Researcher: This site on a Bacillota carbonic anhydrase is a largely helical surface where greasy side chains lie among charged and polar ones. A binder has to cover the former while compensating the latter for any water it displaces. Ours is a nanobody.

The target sequence is: MNYTREKLLNGNKRYLISSNSNLRIDTAENGQKPYAVVLCCSDSRVIPEKIFDADIGELFVIRVAGNVLDNHQMGSIEYALKHLNCNHIIVLGHTGCGAVHAAITKKGDGFIKHITDEICKAIGDEKDEYNACKLNALYAANRLKTELLENSSASNIVIECAIYDIKSGEVEWL

The starting nanobody is: QVQLQESGGGLVQAGGSLRLSCAASGNDFRFLTIGWYRQAPGKEREFVAAIFFGGGTKYADSVKGRFTISRDNAKNTVYLQMNSLKPEDTAVYYCASNLWKYWGQGTQVTVSS

Structure prediction before any mutation:
């Protein structure tokens, strides 16, 4: 058994002991009812459930490098709106984002270029990394606002944007 | 707070052109996405165009190729250049910002046949 698999197995054993088994079973039988959709970066330091002290079934999380949008993220968000009646969407950017850094420095290639090209639309020639992270998150939030409103006749949809500071642990709402 | 002020509306004949302006004040303009919406009498407000700080733009299908949105960061102003105007473009045009939390008061555009 390789070391990575062993770490995952042992982590799962601890999870089975420490997790709320009643909540796990209840959501399996009755379905999820998340109170928010969170679009965030895949960065291993960004863990929405820990950041917001959320448990099983509370958040509908979409993770992608650079918290960018393409059809898969749009489809996941639309699913939550239509089938889970989850009308509160948070775009959660973060400081120290590697994808934003790659966009600033123009170093995206291969499949990564799809991500950095999208970020470049948001940030233009901005060189300050903190400002670029904010612009990128705001771009995604505003894209959701324009595209979801155009495709929906009704709206109690709330879209908010926030920045998680990976050093302080605080969330700045924009 | 963000304050938005539209200008440049008026009466124009079909086929003509107008340029609308949206001046923004209050907050750092770099973080403002500016969008244009319009509302004709008896109809719901509809999206027209938006521009992001980095230069990305989005247009409603009904105006693509005829309308151009641009921004002048030195003047904290967004422009909507409207060419080849049609009577169906008649509406009050509003600019909006910051996840559409802030709206201007609107400017009337009337396109006569």
């Amino acid at each position: 058994m390789n070391y990575t698999r062993e770490k995952l197995l042992n982590g799962n054993k601890r999870y089975l002991i420490s997790s709320n088994s009643n909540l796990r079973i209840d959501t399996a039988e009755n379905g999820q009812k998340p109170y928010a959709v969170v679009l965030c970066c895949s960065d291993s330091r960004v863990i929405p459930e820990k950041i917001f002290d959320a448990d099983i079934g509370e958040l509908f999380v979409i993770r992608v490098a650079g918290n960018v949008l393409d059809n898969h993220q749009m489809g996941s968000i639309e699913y939550a709106l239509k089938h889970l009646n989850c009308n509160h969407i948070i775009v959660l950017g973060h400081t120290g984002c590697g994808a934003v850094h790659a966009a600033i420095t123009k170093k995206g290639d291969g499949f990564i270029k799809h991500i950095t090209d999208e970020i470049c639309k948001a940030i233009g020639d901005e060189k300050d990394e903190y400002n670029a992270c904010k612009l990128n998150a705001l771009y995604a939030a505003n894209r959701l606002k324009t595209e979801l409103l155009e495709n929906s006749s009704a709206s109690n949809i709330v879209i908010e944007c926030a920045i998680y500071d990976i050093k302080s642990g605080e969330v700045e709402w924009l | 707070q963000v304050q938005l002020q539209e200008s440049g509306g008026g009466l124009v004949q079909a086929g003509g052109s107008l340029r609308l302006s949206c001046a923004a004040s209050g907050n750092d303009f770099r973080f403002l996405t500016i969008g244009w919406y319009r509302q004709a009498p008896g109809k719901e407000r509809e999206f027209v165009a938006a521009i992001f700080f980095g230069g990305g733009t989005k247009y409603a299908d009904s105006v693509k190729g005829r309308f151009t949105i641009s921004r002048d960061n030195a003047k904290n102003t967004v422009y909507l250049q409207m060419n080849s105007l049609k009577p169906e473009d008649t509406a009050v045009y509003y600019c909006a910002s910051n996840l559409w939390k802030y709206w201007g008061q609107g400017t009337q555009v009337t396109v006569s046949s």

Modeller: Every structure and binding effect we discuss is computed, not measured. Numbering runs sequentially along each chain, without an antibody numbering scheme, and any residue we mention above 113 belongs to the target.

Researcher: Each candidate is made from the running best, initially the starting nanobody. What comes of changing phenylalanine 52 to aspartate and glycine 55 to tryptophan, both in the CDR2 loop?

Modeller: The candidate ranks far worse. In the starting design, Phe52 rests against the target's Tyr139 and Asn142, while Gly55 just grazes Lys121. The edited nanobody has no reliable placement. Trading a ring for a charge could be costly, as could adding bulk, but their effects cannot be separated.

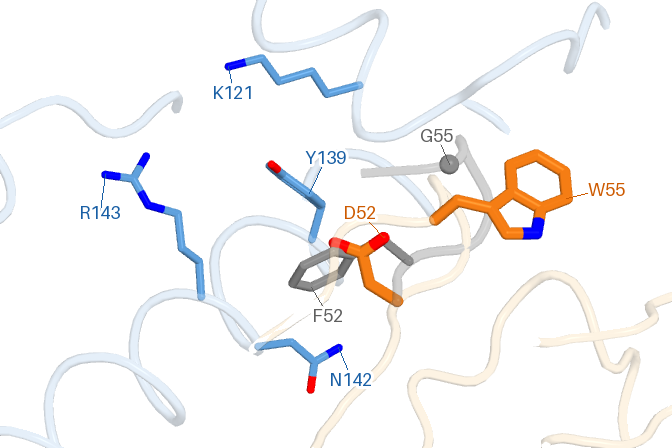
Phenylalanine 52 to aspartate and glycine 55 to tryptophan, with old side chains gray, new ones orange, and target Lys121, Tyr139 and Asn142 blue. The close-ups each come from a single predicted structure, whose polar contacts are dashed; the text counts only contacts that most of the models share.

Researcher: What about phenylalanine 31 to tyrosine, in CDR1?

Modeller: That is predicted to be very harmful. Phe31 nestles among the target's Asn131, Lys134, Leu135 and Leu138, and with tyrosine the model cannot settle on a complex. Only a hydroxyl is added, so this spot may lack room or a hydrogen-bond partner for it.

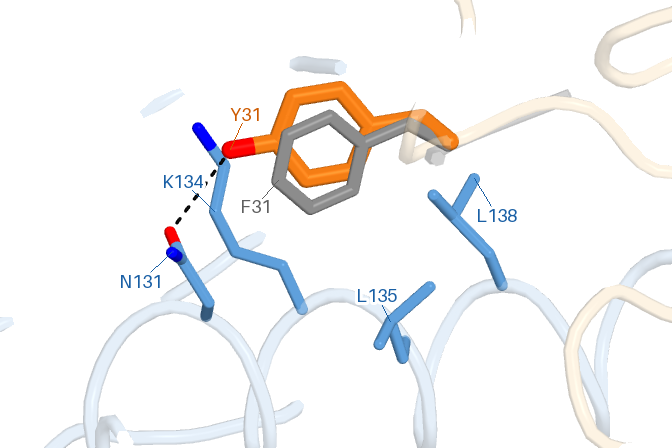
Phenylalanine 31 to tyrosine, beside target Asn131, Lys134, Leu135 and Leu138.

Researcher: And tryptophan 100 to threonine, in CDR3?

Modeller: The nanobody is less likely to bind, by the model. Trp100 lies against the target's Lys145 and Thr146, whereas the threonine version's position is uncertain. A broad ring can cover the carbon stretch of a lysine, which a short threonine probably cannot match.

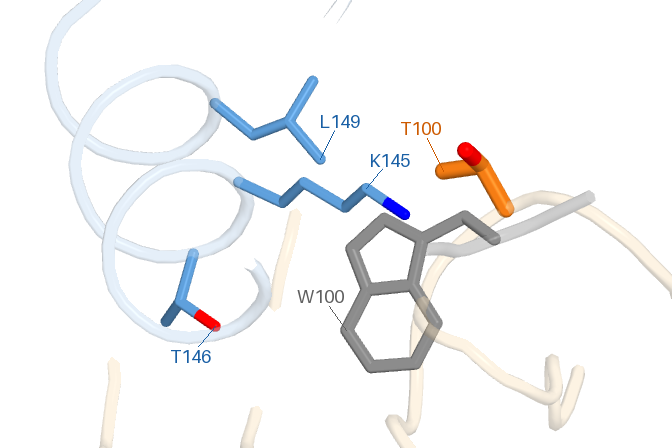
Tryptophan 100 to threonine, near target Lys145, Thr146 and Leu149.

Researcher: Suppose we pair phenylalanine 31 to isoleucine with threonine 33 to serine, both in CDR1.

Modeller: The modelled interaction gets much weaker. Originally Thr33 touches and hydrogen-bonds to the target's Asn142, while Phe31 covers Leu135 and Leu138. Serine keeps a hydroxyl and isoleucine stays greasy, yet no dependable complex emerges. Either change of shape could be responsible.

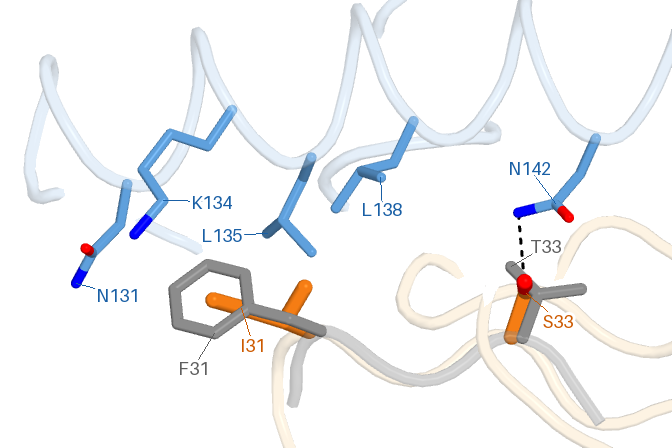
Phenylalanine 31 to isoleucine and threonine 33 to serine, with target Leu135, Leu138 and Asn142.

Researcher: How does phenylalanine 31 to leucine fare alone?

Modeller: It ranks far worse. The ring's contacts along the target helix from Asn131 to Leu138 give way to an unresolved arrangement. Since leucine is hydrophobic too, I infer that the ring's size or flatness matters here.

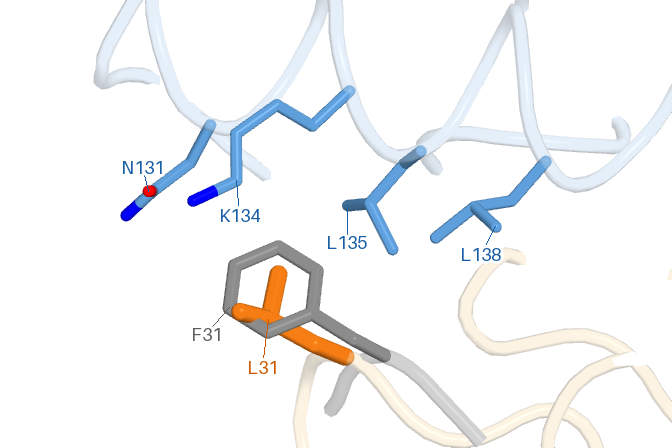
Phenylalanine 31 to leucine, among target Asn131, Lys134, Leu135 and Leu138.

Researcher: What of arginine 30 to asparagine together with phenylalanine 31 to serine?

Modeller: By the model, this candidate is much less likely to bind. Arg30 in CDR1 forms a salt bridge with the target's Glu126, which neutral asparagine cannot do, and serine offers little to the leucines under Phe31. The new contacts are unclear, and either loss might suffice.

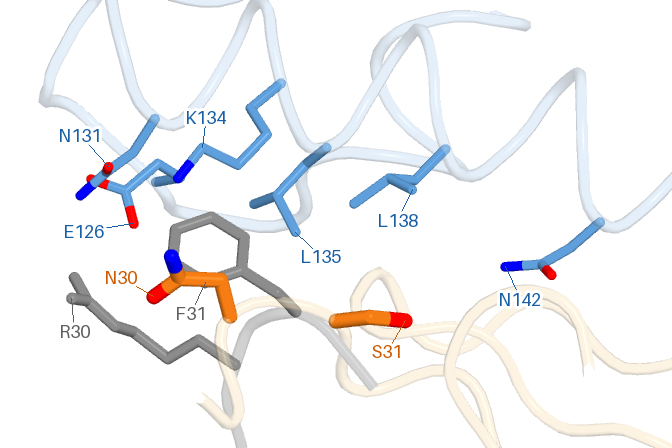
Arginine 30 to asparagine and phenylalanine 31 to serine, with target Glu126, Leu135 and Leu138.

Researcher: In CDR3, what does leucine 99 to isoleucine do?

Modeller: It makes the modelled interaction far weaker. Leu99 contacts the target's Ala141, Asn142 and Glu160, and its backbone hydrogen-bonds to Asn142. With isoleucine, no convincing fit appears. The two are isomers, but isoleucine branches nearer the backbone, which may disturb how the loop sits.

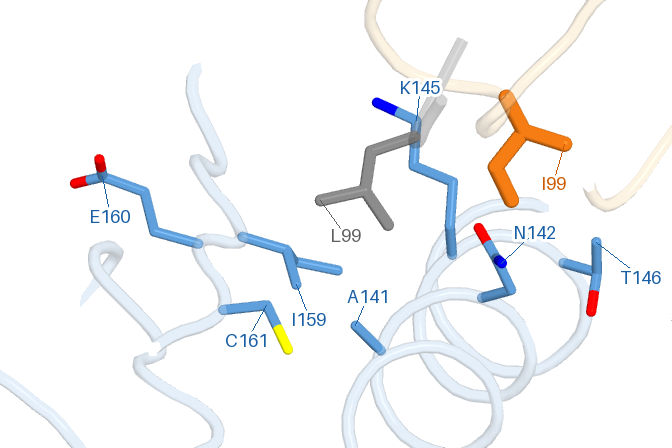
Leucine 99 to isoleucine, near target Ala141, Asn142, Ile159 and Glu160.

Researcher: Take arginine 30 to tyrosine with threonine 33 to alanine.

Modeller: The pair is predicted to be harmful. It removes the charge that meets the target's Glu126 and the hydroxyl available to Asn142. The nanobody cannot be placed with confidence, so I cannot say what replaces those contacts or which edit matters more.

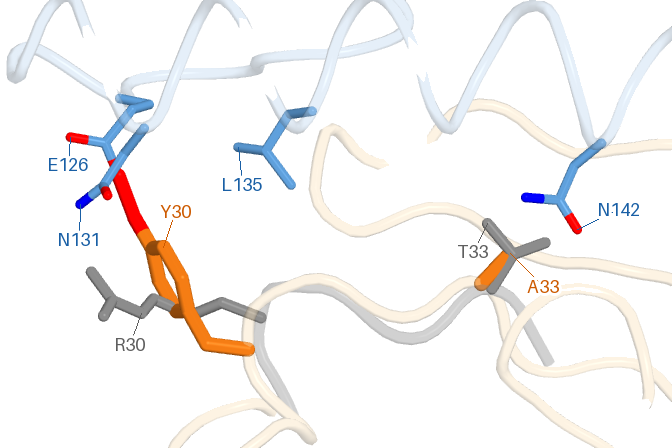
Arginine 30 to tyrosine and threonine 33 to alanine, with target Glu126, Leu135 and Asn142.

Researcher: And leucine 99 to serine?

Modeller: That ranks far worse. Leucine fills space beside the target's Ala141 and Asn142, while the serine version has no trustworthy bound arrangement. A small polar side chain presumably leaves that surface poorly covered.

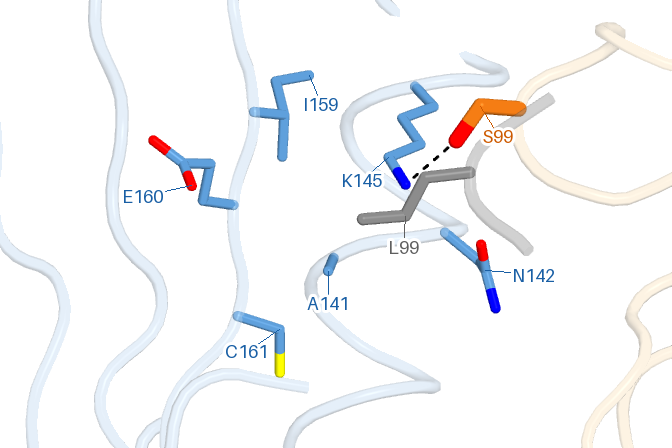
Leucine 99 to serine, beside target Ala141, Asn142 and Glu160.

Researcher: What happens with glycine 56 to serine, in CDR2?

Modeller: It is predicted to be harmless, ranking about the same. Gly56 only brushes the target's Lys121, and serine adds a hydrogen bond to that residue's backbone. The bond may merely repay the cost of displacing water. The starting design remains the running best.

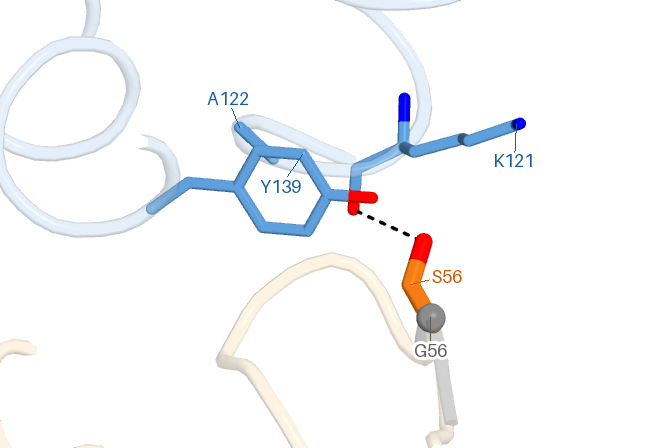
Glycine 56 to serine, near target Lys121, Ala122 and Tyr139.

Researcher: How about phenylalanine 31 to arginine?

Modeller: Binding becomes much less likely, by the model. The ring's seat on the target's Leu135 and Leu138 has no well-defined replacement. A flexible, positive side chain plausibly suits neither those leucines nor the neighbouring Lys134.

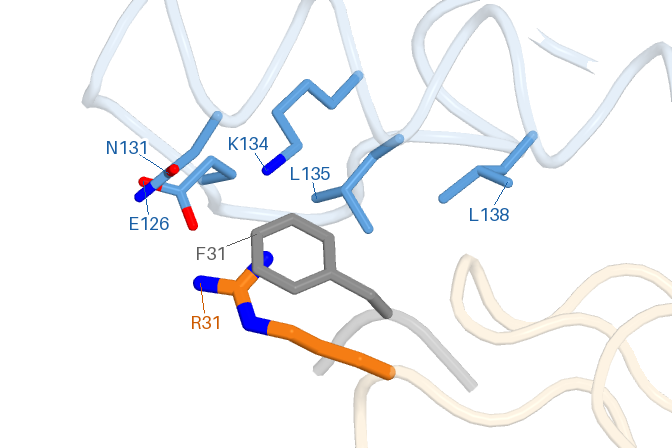
Phenylalanine 31 to arginine, with target Glu126, Lys134, Leu135 and Leu138.

Researcher: Consider threonine 33 to isoleucine plus leucine 99 to glycine.

Modeller: Together they are predicted to be very harmful. Both original residues meet the target's Asn142, and the candidate's docking is uncertain. Isoleucine lacks threonine's hydroxyl, while glycine removes leucine's packing surface and may loosen CDR3. Neither can be blamed alone.

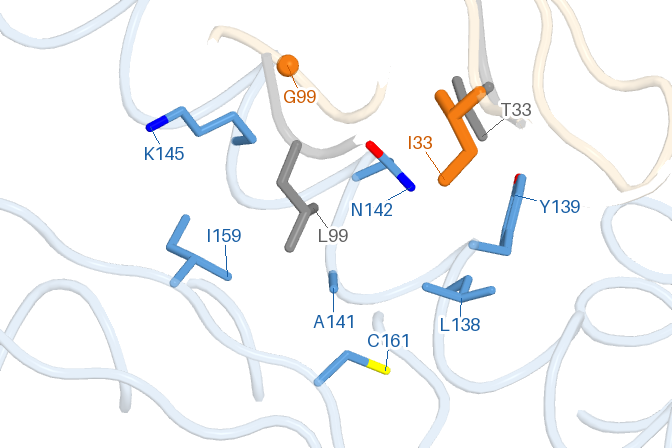
Threonine 33 to isoleucine and leucine 99 to glycine, overlaid on the earlier design's pose, near target Tyr139, Ala141 and Asn142.

Researcher: Consider threonine 33 to tyrosine plus glycine 56 to valine.

Modeller: This candidate ranks better and becomes the running best, so both edits carry forward. Where Thr33 meets only the target's Asn142, Tyr33 lies against Leu135, Leu138, Tyr139 and Asn142 and hydrogen-bonds to the Leu135 backbone. Val56 turns a glancing touch into packing against Lys121 and Tyr139. A backbone hydrogen bond between binder Gly54 and target Ala122 disappears. Broader coverage probably outweighs that loss, though neither edit can take sole credit.

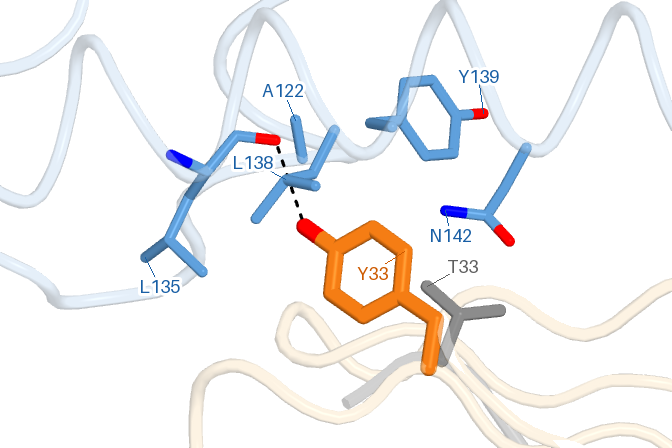
Threonine 33 to tyrosine, among target Leu135, Leu138, Tyr139 and Asn142.

Researcher: From there, what about tyrosine 33 to aspartate with alanine 50 to glycine?

Modeller: The modelled interaction gets far weaker. Tyr33 spans the target helix from Leu135 to Asn142, while Ala50 in CDR2 scarcely reaches Thr146. No credible complex remains. Putting a charge where the ring lies seems costly, although glycine's flexibility could contribute.

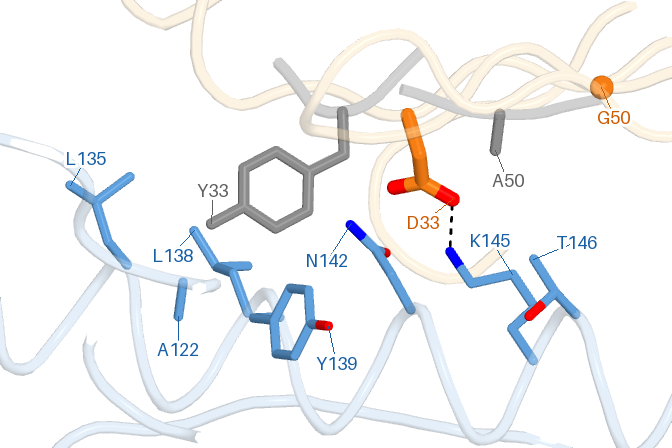
Tyrosine 33 to aspartate and alanine 50 to glycine, with target Leu135, Tyr139, Asn142 and Thr146.

Researcher: And tyrosine 33 to glycine with leucine 99 to proline?

Modeller: That candidate ranks far worse. It gives up Tyr33's ring and the Leu99 side chain, which now meets the target's Ala141, Asn142, Ile159 and Glu160. Its own placement is unresolved. Lost packing may be the cause, and proline could also distort CDR3.

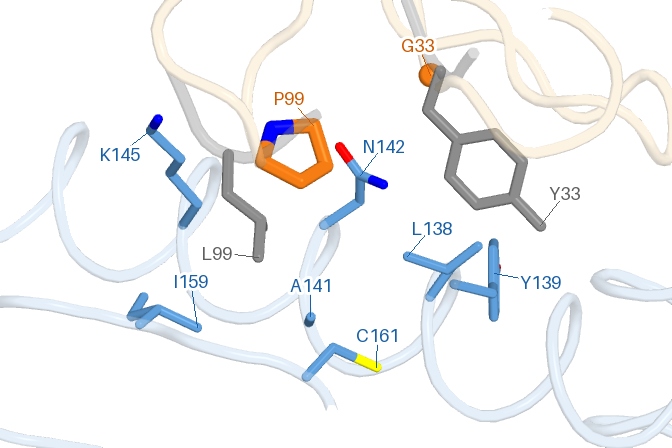
Tyrosine 33 to glycine and leucine 99 to proline, near target Tyr139, Ala141, Asn142 and Ile159.

Researcher: What does lysine 101 to arginine do in CDR3?

Modeller: It leaves the modelled interaction essentially unchanged and is not kept. Both residues hydrogen-bond to the backbone of the target's Leu174, so they appear interchangeable here. Binder Lys58 also gains contact with Glu147, without evident benefit.

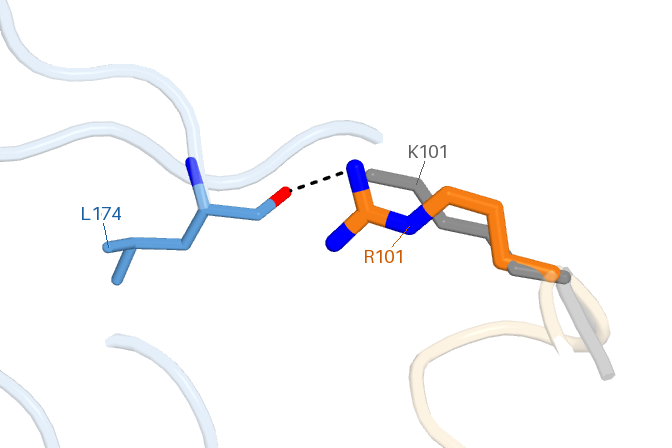
Lysine 101 to arginine, beside target Leu174.

Researcher: And phenylalanine 53 to asparagine, in CDR2?

Modeller: That is predicted to be very helpful, and it joins the running best. Phe53 leans on the target's Ile123 and Leu135. Asn53 still touches Leu135 but hydrogen-bonds to the Ile123 backbone, and binder Leu99 regains its backbone hydrogen bond to Asn142. Ile123 sits at a helix end, where backbone groups often lack partners, so a small amide may suit it better than a ring.

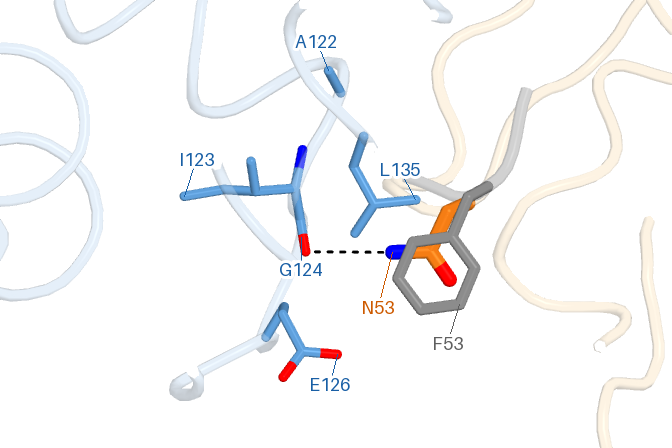
Phenylalanine 53 to asparagine, near target Ile123, Gly124 and Leu135.

Researcher: How does arginine 30 to histidine compare?

Modeller: It ranks far worse. The salt bridge to the target's Glu126 becomes a hydrogen bond, and His30 touches Leu135. Meanwhile binder Phe52 loses contact with Ala122 and Leu135, and Asn53 loses its bond to Ile123. Histidine is shorter and mostly neutral, so it may both weaken the attraction and shift how CDR2 sits.

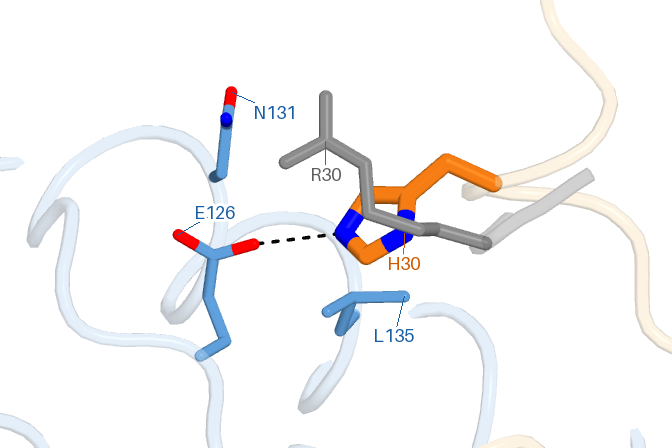
Arginine 30 to histidine, with target Glu126, Asn131 and Leu135.

Researcher: Which design is best overall?

Modeller: The one carrying threonine 33 to tyrosine, phenylalanine 53 to asparagine and glycine 56 to valine. It ranks far better than the start, and its interface is predicted with confidence. In this complex Tyr33 rests on the target's Tyr139 and Asn142 without the earlier bond to Leu135, so that bond may be dispensable.

Its sequence is: QVQLQESGGGLVQAGGSLRLSCAASGNDFRFLYIGWYRQAPGKEREFVAAIFNGGVTKYADSVKGRFTISRDNAKNTVYLQMNSLKPEDTAVYYCASNLWKYWGQGTQVTVSS

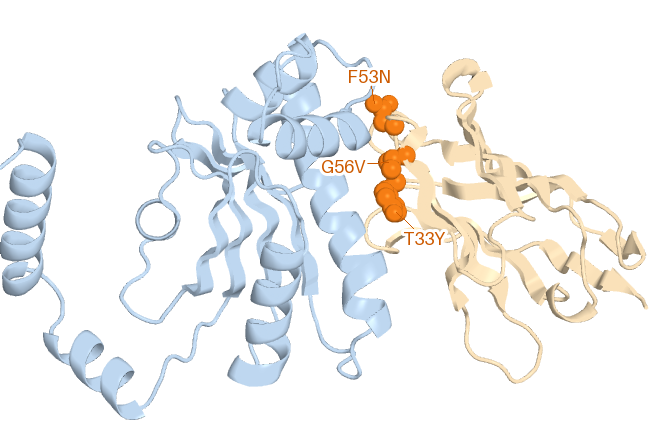
The whole final complex, with the target pale blue, the binder pale orange and side chains that differ from the start as orange spheres.

Researcher: So what does this target want from a binder?

Modeller: The predictions favor closely fitted hydrophobic side chains along the target helix: Phe31 against Leu135 and Leu138, Leu99 against Ala141 and Asn142, and Trp100 over Lys145. The best design also brings Tyr33, Phe52 and Val56 around the target's Tyr139, though the evidence for each comes from paired edits. Beside that packing, they favor specific polar partners, with a long positive side chain at binder position 30 for Glu126 and a small amide at 53 for the Ile123 backbone.

They argue against shrinking the main packing residues, putting charge in their place, or removing the charge at 30. Even close substitutes fare badly at 31 and 99, and an added hydrogen bond, as with serine at 56, need not improve predicted binding.